Biochemist: A tryptophan in a helix, with both acidic and basic side chains nearby, is the landmark of this site. It belongs to a tetratricopeptide repeat protein from Thiorhodovibrio, and the binder is a nanobody. Both chains are numbered sequentially, so the numbers won't match the usual antibody schemes.
Target sequence: MQESEVKTLVDFDGVLRIAQLELPADDYAMILDADAGAPEAECEFGLWLLENGRETLAVEWLQRAAHAGVADAMQWLGKLYARGEGVEQDEAQATEWIKQAAAHGHPIAQRQVAELGL
Starting nanobody, our first reference: QVQLQESGGGLVQAGGSLKLSCTASGLTKTTYTLGWFRQIARKKREFVASIETYFGDTNYLDSVKGRFIISRDDAKNTLYLQMNSLKPEDTAVYYCAAARLSSNTEDPSNYRYWGQGTQVTVSS

Modelled complex:
Amino acid sequence: MQESEVKTLVDFDGVLRIAQLELPADDYAMILDADAGAPEAECEFGLWLLENGRETLAVEWLQRAAHAGVADAMQWLGKLYARGEGVEQDEAQATEWIKQAAAHGHPIAQRQVAELGL
Amino acid sequence: QVQLQESGGGLVQAGGSLKLSCTASGLTKTTYTLGWFRQIARKKREFVASIETYFGDTNYLDSVKGRFIISRDDAKNTLYLQMNSLKPEDTAVYYCAAARLSSNTEDPSNYRYWGQGTQVTVSS
Repeated sequence: MQESEVKTLVDFDGVLRIAQLELPADDYAMILDADAGAPEAECEFGLWLLENGRETLAVEWLQRAAHAGVADAMQWLGKLYARGEGVEQDEAQATEWIKQAAAHGHPIAQRQVAELGL
Repeated sequence: QVQLQESGGGLVQAGGSLKLSCTASGLTKTTYTLGWFRQIARKKREFVASIETYFGDTNYLDSVKGRFIISRDDAKNTLYLQMNSLKPEDTAVYYCAAARLSSNTEDPSNYRYWGQGTQVTVSS
């Protein structure tokens, strides 16, 4: 493990400690990839934050992944905005994220768009 | 380590019902994506139904929607598939599967853990 990778993990551990989460050993590679801006890892990290009850932080990371083109993140943002989890509820924003996910090939979002006439 | 075990398969006449169960052990979190897949001989595994456990949202293969119901019992770590109005084309080996939370639930490559399968045979 290189010195830059050790520094990145220490910085994330500090953030996670403030949020009262433990850094799992099995997720170090995901965290390093997310810090490096890998879009799929940003999505995975956002979903990990949801699993751990950190909805506001999760939305921030899912938004980074979604703006980088990750359709799974767009679909999750649609779900979060529709229900007001981690963000203020906003049906228009939820609908826009679902449309973006469909445009990026997300099969569930495509079905939703078709069923709702969007 | 995660282990999944299906049960409840068998022989049933067309129009009948079966309820499949999948018991899970070793899941370290209660928030997962859980799914049912089926495989007809010499074909790729086909998505049937899924439930993500964060909101409880479900997704179904179009041809089973309205006939099959996925559900779970967290206290028993058990996933269910209630199969109603069964047709001969529903004949397959049914697998339960688990993945980390995800909304792309129809792709079997996103599932890390798999059961051994249970045979469902629907006679005409």

Structural biologist: The tryptophan is the target's Trp76. Everything I say about contacts and binding comes from a structural model: these are likely effects, but no experiment has verified them. At the start, the binder's Glu52, Tyr54 and Phe55 in CDR2 and Leu101 and Ser103 in CDR3 all pack on Trp76.

Biochemist: Take K29H in CDR1 with S102G in CDR3. In the reference, Lys29 forms a salt bridge with the target's Glu51, and Ser102 hydrogen-bonds to the target's Asp72. Can you tell me whether the pair improves or worsens binding?

Structural biologist: Neither; the prediction is about neutral, so the reference stays. His29 still hydrogen-bonds to Glu51 and packs against it, while Gly102 makes only slight contact with Leu47, Asp72 and Trp76. Ser103 also loses its contacts with Gln75 and His106. Histidine can still act as a polar partner for Glu51, which may help explain why so little changes.

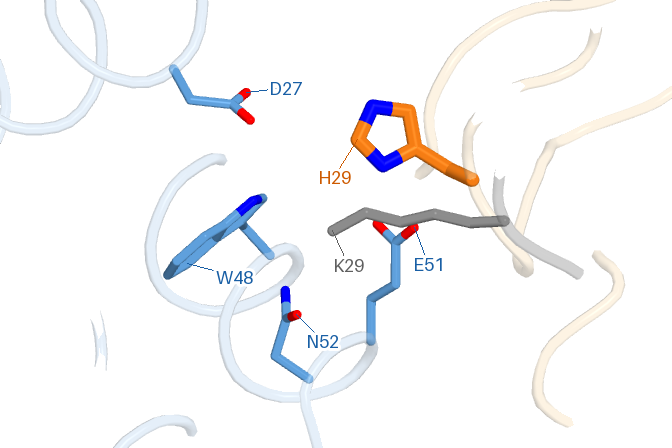
K29H beside target residues Asp27, Trp48, Glu51 and Asn52, with the old side chain in gray, the new one in orange and the target in blue. Here and below, any dashes link polar atoms that lie close in one sampled model; the discussion ignores those that don't recur across predictions.

Biochemist: Next, K29F with N104D. Lys29 has that salt bridge to Glu51, and Asn104, in CDR3, hydrogen-bonds to Asp72 through its backbone. How would you describe the impact on binding?

Structural biologist: Negative, most likely, and plainly so. The reference is unchanged. Phe29 finds no lasting contact on the target, and Asp104 packs on Pro107 instead of bonding to Asp72. Phenylalanine can't pair with an acid, and a new aspartate near Asp72 may be repelled, but the two effects can't be separated here.

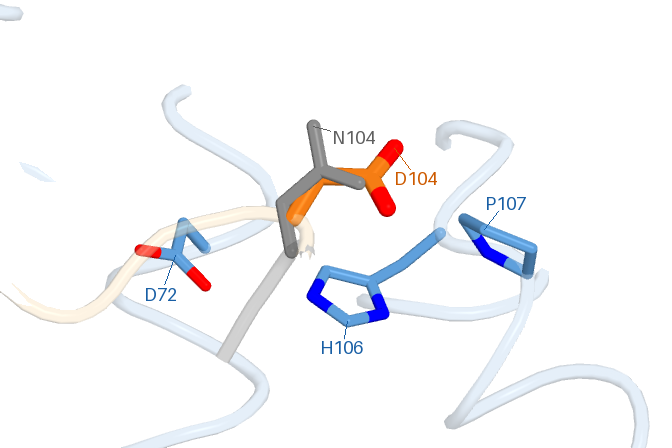
N104D beside target residues Asp72, His106 and Pro107.

Biochemist: Now Y54I in CDR2 and S103R in CDR3. Tyr54 packs on Leu50 and Trp76 and hydrogen-bonds to Glu85. Ser103 hydrogen-bonds to Asp72 and His106 and packs on Gln75 and Trp76. Does this candidate outperform the reference at binding?

Structural biologist: No, it is predicted to underperform by a wide margin, and it is set aside. Ile54 keeps the packing but loses the hydrogen bond to Glu85. Arg103 gains salt bridges with Glu40, Glu44 and Asp72, yet the old Ser103 contacts with His106, Gln75 and Trp76 go, as does Ser102's bond to Asp72. The new charge pairs apparently don't make up for what is lost.

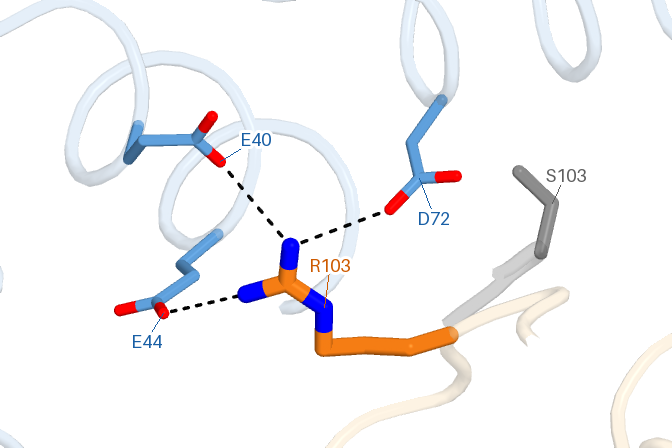
S103R beside target residues Glu40, Glu44 and Asp72, with the old binder laid onto the new pose.

Biochemist: Two neighbours in CDR3 change together: N104Y and T105Y. Asn104 offers its backbone hydrogen bond to Asp72, and Thr105 only grazes Ile108. What would you expect this to do to the strength of binding, if anything?

Structural biologist: Probably strengthen it, so this candidate becomes the new reference. Tyr104 packs on Asp72, His106 and Pro107, Tyr105 packs on Ile108, and the binder's Glu106 now reaches Ile108 too. Asn59 gives up its contacts with Ile108 and Arg111. Two large aromatic side chains likely cover more of this surface, though the credit can't be divided between them.

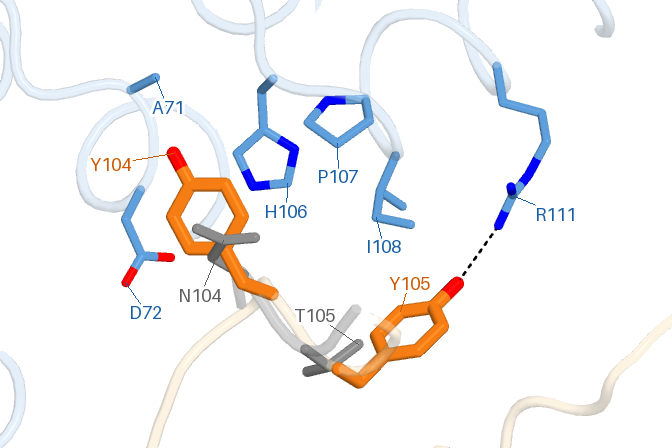
N104Y and T105Y beside target residues Ala71, Asp72, His106, Pro107, Ile108 and Arg111.

Biochemist: From that new reference, consider E52M in CDR2 and A99R at the start of CDR3. Glu52 now makes only light contact with Trp76 and Lys79, and Ala99 has no steady contact. Is binding lost?

Structural biologist: Yes, binding is predicted to decline sharply, and the reference holds. Met52 actually packs on Trp76, and Arg99 touches nothing steadily. Tyr54 loses its packing on Glu85. Those contacts don't account for so large a drop. Putting a long, charged side chain in place of a small alanine is one possible cause, but it isn't isolated.

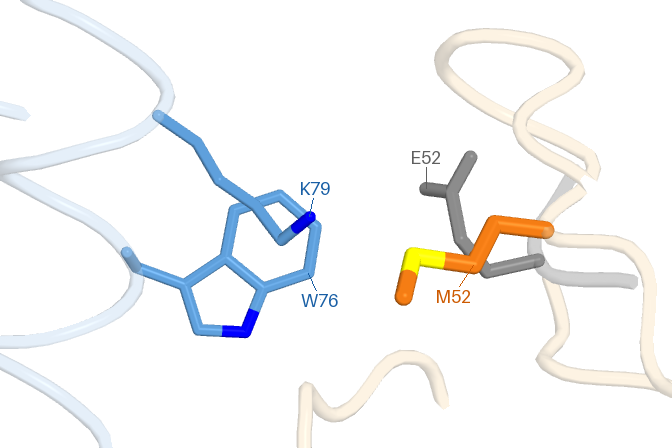
E52M beside target residues Trp76 and Lys79.

Biochemist: What about F55I in CDR2 with E106Y in CDR3? Phe55 packs on Trp76, Lys79, Leu80, Arg83 and Glu85. Glu106 packs on Ile108 and forms a salt bridge with Arg111. Better or worse?

Structural biologist: Much worse, by prediction; we keep the reference. Ile55 holds on to Trp76, Lys79 and Arg83 but loses Leu80 and Glu85. Tyr106 moves to Pro107, without the charge that paired with Arg111. Asp57's salt bridge to Arg83 and Ser103's backbone bond to Asp72 also disappear. A smaller, non-aromatic side chain and a missing negative charge probably both hurt.

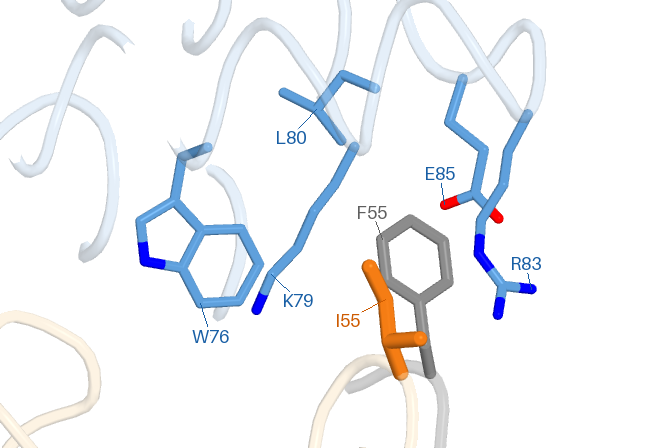
F55I beside target residues Trp76, Lys79, Leu80, Arg83 and Glu85.

Biochemist: Then S102V and Y104L, both in CDR3. Ser102 hydrogen-bonds to Asp72, and Tyr104 packs on Asp72, His106 and Pro107. How would you describe the impact?

Structural biologist: Negative, most likely, though less severe than the last one. The reference is not replaced. Val102 only brushes Asp72 and Trp76, and Leu104 keeps His106 and Pro107 but not Asp72. Neither new side chain is polar, so both likely suit the acidic Asp72 less well.

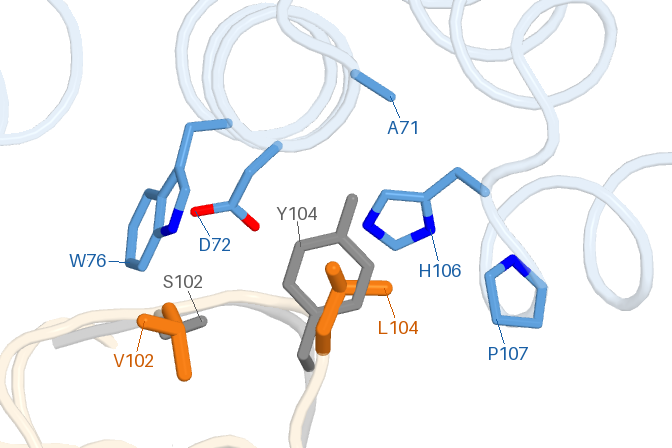
S102V and Y104L beside target residues Ala71, Asp72, Trp76, His106 and Pro107.

Biochemist: D57N in CDR2 comes with R112Y, late in CDR3. Asp57 forms salt bridges with Lys79 and Arg83, and Arg112 forms one with Asp26. Does the candidate outperform the reference?

Structural biologist: No, the model has it far behind, so nothing is carried forward. Asn57 keeps a hydrogen bond to Arg83 but no longer engages Lys79, and Tyr112 has no steady partner. Each change removes a charge that faced its opposite on the target, which is the likely reason, with the shares unknown.

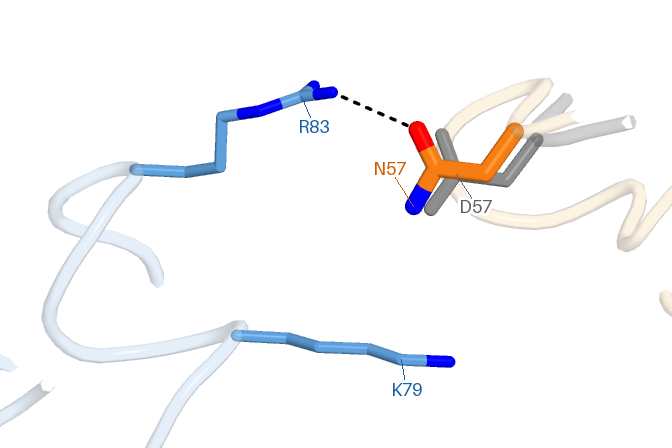
D57N beside target residues Lys79 and Arg83.

Biochemist: Position 57 again, this time D57S, along with E106V. The reference has Asp57 bridging Lys79 and Arg83, and Glu106 bridging Arg111 while packing on Ile108. What do you expect for binding strength?

Structural biologist: Probably a large loss, leaving the reference as it was. Neither Ser57 nor Val106 keeps any steady contact with the target. Two negative charges that faced basic residues are gone, and that fits the predicted drop.

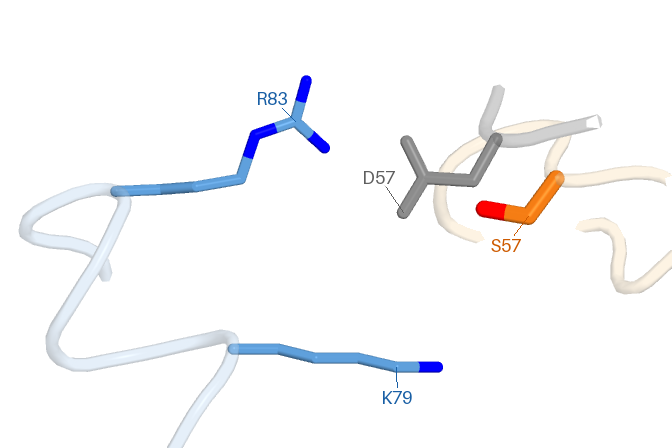
D57S beside target residues Lys79 and Arg83.

Biochemist: E52N and R112N, then. Glu52 lightly touches Trp76 and Lys79, and Arg112 has its salt bridge to Asp26. Is binding preserved?

Structural biologist: No, a steep decline is predicted, and the reference remains. Asn52 touches the same two residues just as lightly, while Asn112 has no steady contact. The visible loss is therefore at 112, where a neutral side chain can't replace arginine's charge. That makes it the likelier culprit, not a proven one.

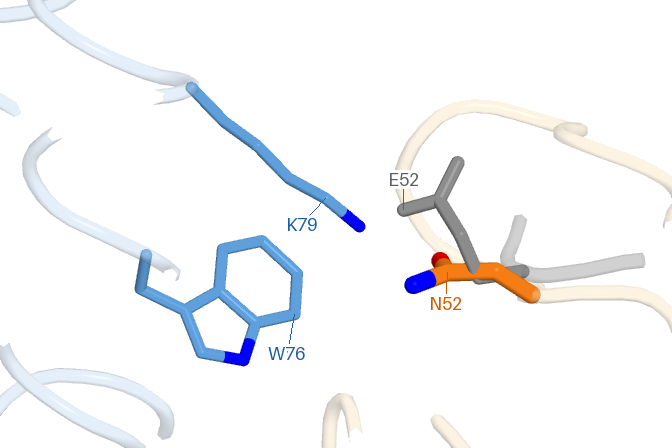
E52N beside target residues Trp76 and Lys79.

Biochemist: Back to the middle of CDR3 with Y105L and E106T. Tyr105 packs on Ile108. Glu106 does too, and it bridges Arg111. Does this improve or worsen binding?

Structural biologist: It worsens it considerably, according to the model, and the reference stands. Leu105 has no steady contact, and Thr106 barely reaches Pro107. Asn59 regains Ile108 and Arg111, and Asp57 packs on Lys79, but Ser103 loses His106. The regained contacts seem not to compensate for the missing aromatic ring and negative charge.

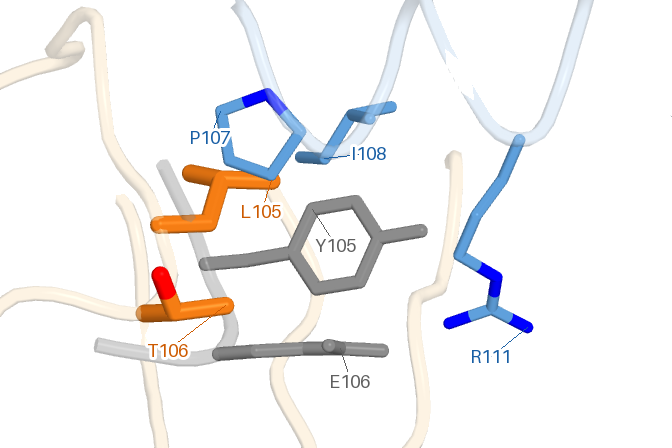
Y105L and E106T beside target residues Pro107, Ile108 and Arg111.

Biochemist: R100L and S103A are also in CDR3. Arg100 has no steady contact in the current reference. Ser103 hydrogen-bonds to Asp72 through both backbone and side chain, bonds to His106 and packs on Gln75. How would you rate the impact?

Structural biologist: Strongly negative, most likely, so the reference is kept. Leu100 is as unattached as Arg100 was. Ala103 keeps the backbone bond and Gln75 but loses the side-chain bonds to Asp72 and His106. Losing a positive charge near an acidic surface may also matter, but the contacts don't settle which change does the harm.

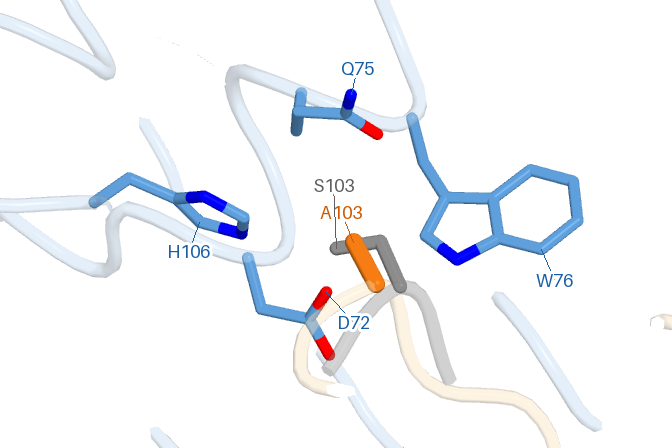
S103A beside target residues Asp72, Gln75, Trp76 and His106.

Biochemist: Now S102R with Y104F. Ser102 has its hydrogen bond to Asp72, and Tyr104 packs on Asp72, His106 and Pro107. Does this one outperform the reference?

Structural biologist: No, it is expected to fall far short, and the reference doesn't move. Arg102 makes only faint contact with Glu44, Asp72 and Trp76, despite its charge. Phe104 keeps His106 and Pro107 but drops Asp72. Arginine may simply be too large for a spot that held serine, and phenylalanine lacks tyrosine's hydroxyl; either could contribute.

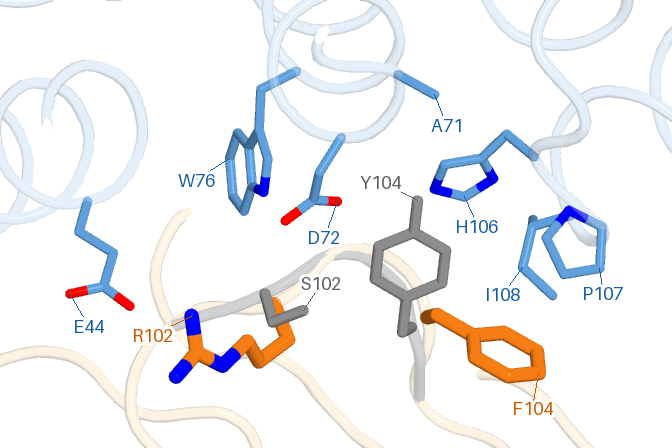
S102R and Y104F beside target residues Glu44, Ala71, Asp72, Trp76, His106, Pro107 and Ile108.

Biochemist: Consider T30N in CDR1 and L101G in CDR3. Thr30 lightly touches Glu51, and Leu101 packs on Trp76. What happens to the strength of binding?

Structural biologist: It probably weakens a great deal; the reference survives. Asn30 touches Glu51 as lightly as before. Gly101 has only a backbone hydrogen bond to Trp76. Lys29 packs on Glu51, but Ser102 loses Asp72 and Glu106 loses Ile108. Glycine has no side chain to cover the tryptophan, which is the likeliest reason.

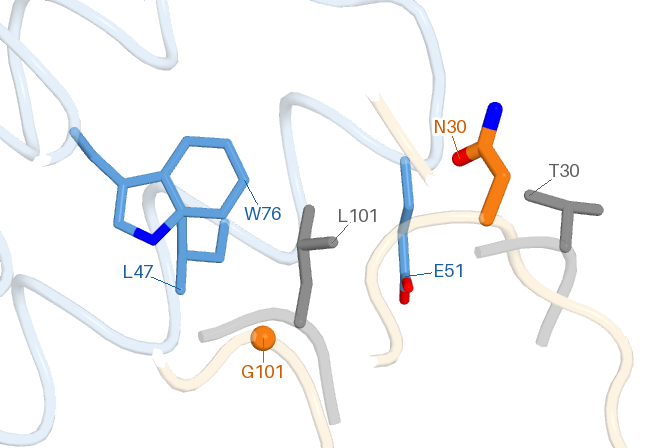
T30N and L101G beside target residues Leu47, Glu51 and Trp76.

Biochemist: E52L is paired with S103Y. Glu52 makes those light contacts with Trp76 and Lys79, and Ser103 has its bonds to Asp72 and His106 plus packing on Gln75. Is binding lost?

Structural biologist: No, it is predicted to be preserved, with no real gain, so the reference carries on. Leu52 packs on Trp76, and so does Tyr103, which keeps its backbone bond to Asp72 and its place on Gln75. The side-chain bonds to Asp72 and His106 go, as does Asp57's bridge to Arg83. Extra nonpolar contact with the tryptophan may offset those losses.

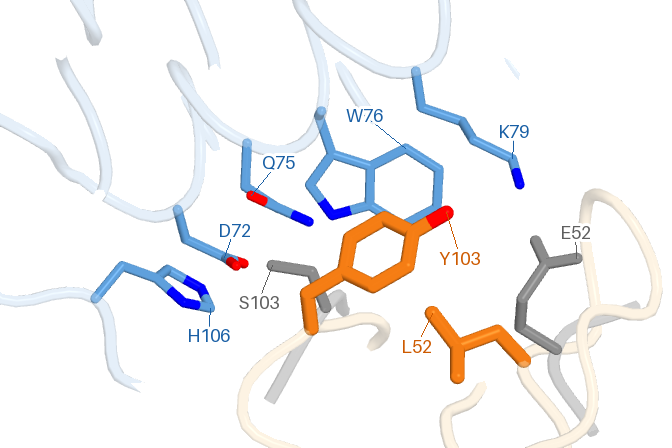
E52L and S103Y beside target residues Asp72, Gln75, Trp76, Lys79 and His106.

Biochemist: In CDR1, K29R comes with T31S. Lys29 now forms a salt bridge with Asp27, and Thr31 only grazes Glu51. Does the pair improve or worsen binding?

Structural biologist: It improves it, by prediction, and this candidate becomes the reference. Arg29 bridges Asp27, Glu44 and Glu51 and packs on Trp48 and Glu51. Ser31 packs on Glu51 and bonds to it through its backbone. Arg100 gains a bridge to Asp26, and Tyr54 shifts from Trp76 to Glu51. Phe55 loses Lys79, and Ser103 loses Gln75. Arginine's larger charged group likely serves several acids at once, though T31S may share the credit.

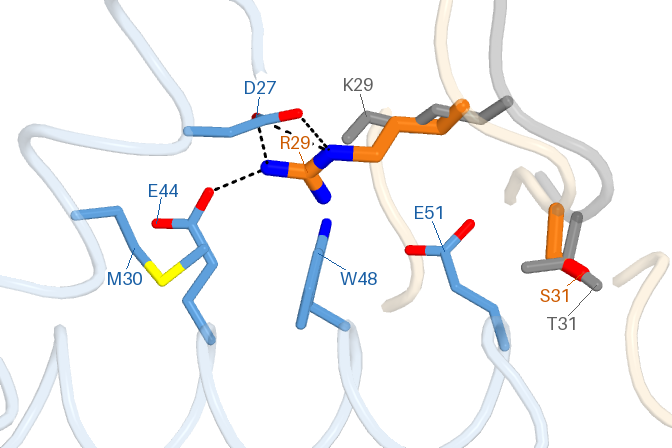
K29R and T31S beside target residues Asp27, Met30, Glu44, Trp48 and Glu51.

Biochemist: Against this newer reference, try larger aromatics: F55W and L101F. Phe55 packs on Trp76, Leu80, Arg83 and Glu85, and Leu101 on Leu47 and Trp76. How would you describe the impact?

Structural biologist: Negative, most likely, if not drastic. The reference is retained. Trp55 adds Lys79 and a hydrogen bond to Glu85, and Phe101 adds Leu50 and Glu51. However, Thr30 loses its bond to Glu51's backbone, Asp57 its bridge to Lys79, and Arg100 its bridge to Asp26. The added bulk may cost more in polar contacts than it earns in packing.

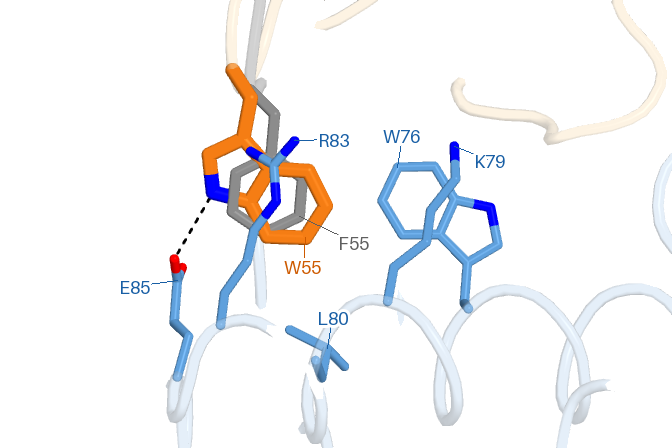
F55W beside target residues Trp76, Lys79, Leu80, Arg83 and Glu85.

Biochemist: And S102D with E106Q? Ser102 hydrogen-bonds to Asp72; Glu106 packs on Ile108 and bridges Arg111. Does the candidate beat the reference?

Structural biologist: No, it is predicted to do far worse, and the reference stays. Asp102 sits close to Asp72, like charge facing like. Gln106 keeps Ile108 and a hydrogen bond to Arg111 but not the salt bridge. Ser103 gains a bond to Trp76 and loses His106, and Leu101 loses Leu47. Repulsion at 102 and the lost charge at 106 both fit the result.

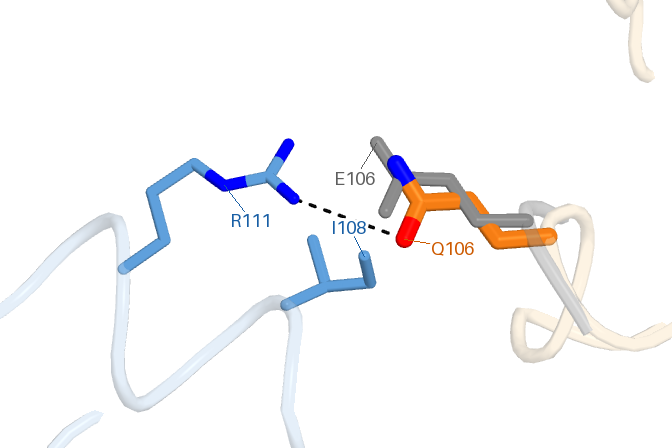
E106Q beside target residues Ile108 and Arg111.

Biochemist: So which design is the overall best?

Structural biologist: The one carrying K29R, T31S, N104Y and T105Y, which is predicted to bind far better than the starting nanobody.
Final design: QVQLQESGGGLVQAGGSLKLSCTASGLTRTSYTLGWFRQIARKKREFVASIETYFGDTNYLDSVKGRFIISRDDAKNTLYLQMNSLKPEDTAVYYCAAARLSSYYEDPSNYRYWGQGTQVTVSS

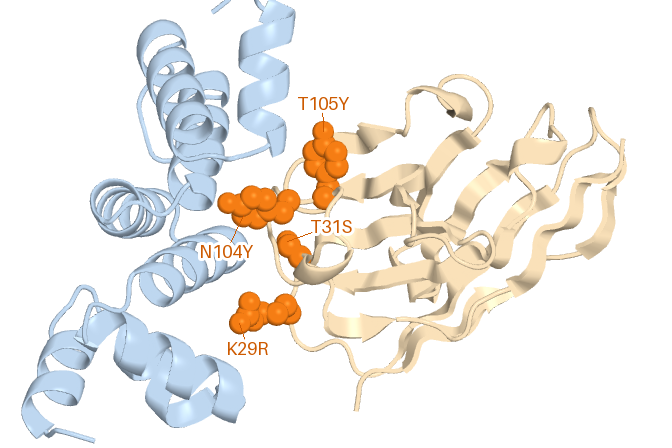
The whole final complex, with the target in pale blue, the binder in pale orange, and the side chains that differ from the start as orange spheres.

Biochemist: What does this target want from a binder?

Structural biologist: The predictions favor matching its charges and covering its tryptophan. Near the target's Asp26, Asp27, Glu44 and Glu51, they favor positive side chains: arginine at binder position 29, where histidine is tolerated and phenylalanine is not, and probably arginine at 100 and 112. Near Lys79, Arg83 and Arg111, they favor acids at 57 and 106; every neutral replacement there comes with a large predicted loss.

Around Trp76, they favor phenylalanine at 55 and leucine at 101, with neither trimmed nor enlarged. Tyrosine at 54 adds a polar contact with Glu85. Position 52 looks flexible, since leucine is tolerated there. By Asp72, position 102 seems to want something small and uncharged, while 103 accepts serine or tyrosine. Tyrosines at 104 and 105 suit the surface formed by His106, Pro107 and Ile108.

What to avoid is an added acid beside Asp72, a lost charge pair, or extra bulk that disturbs the polar contacts. Since every candidate carries two changes, these position-by-position lessons remain inferences, strongest where different pairings point the same way, as at 57 and 106.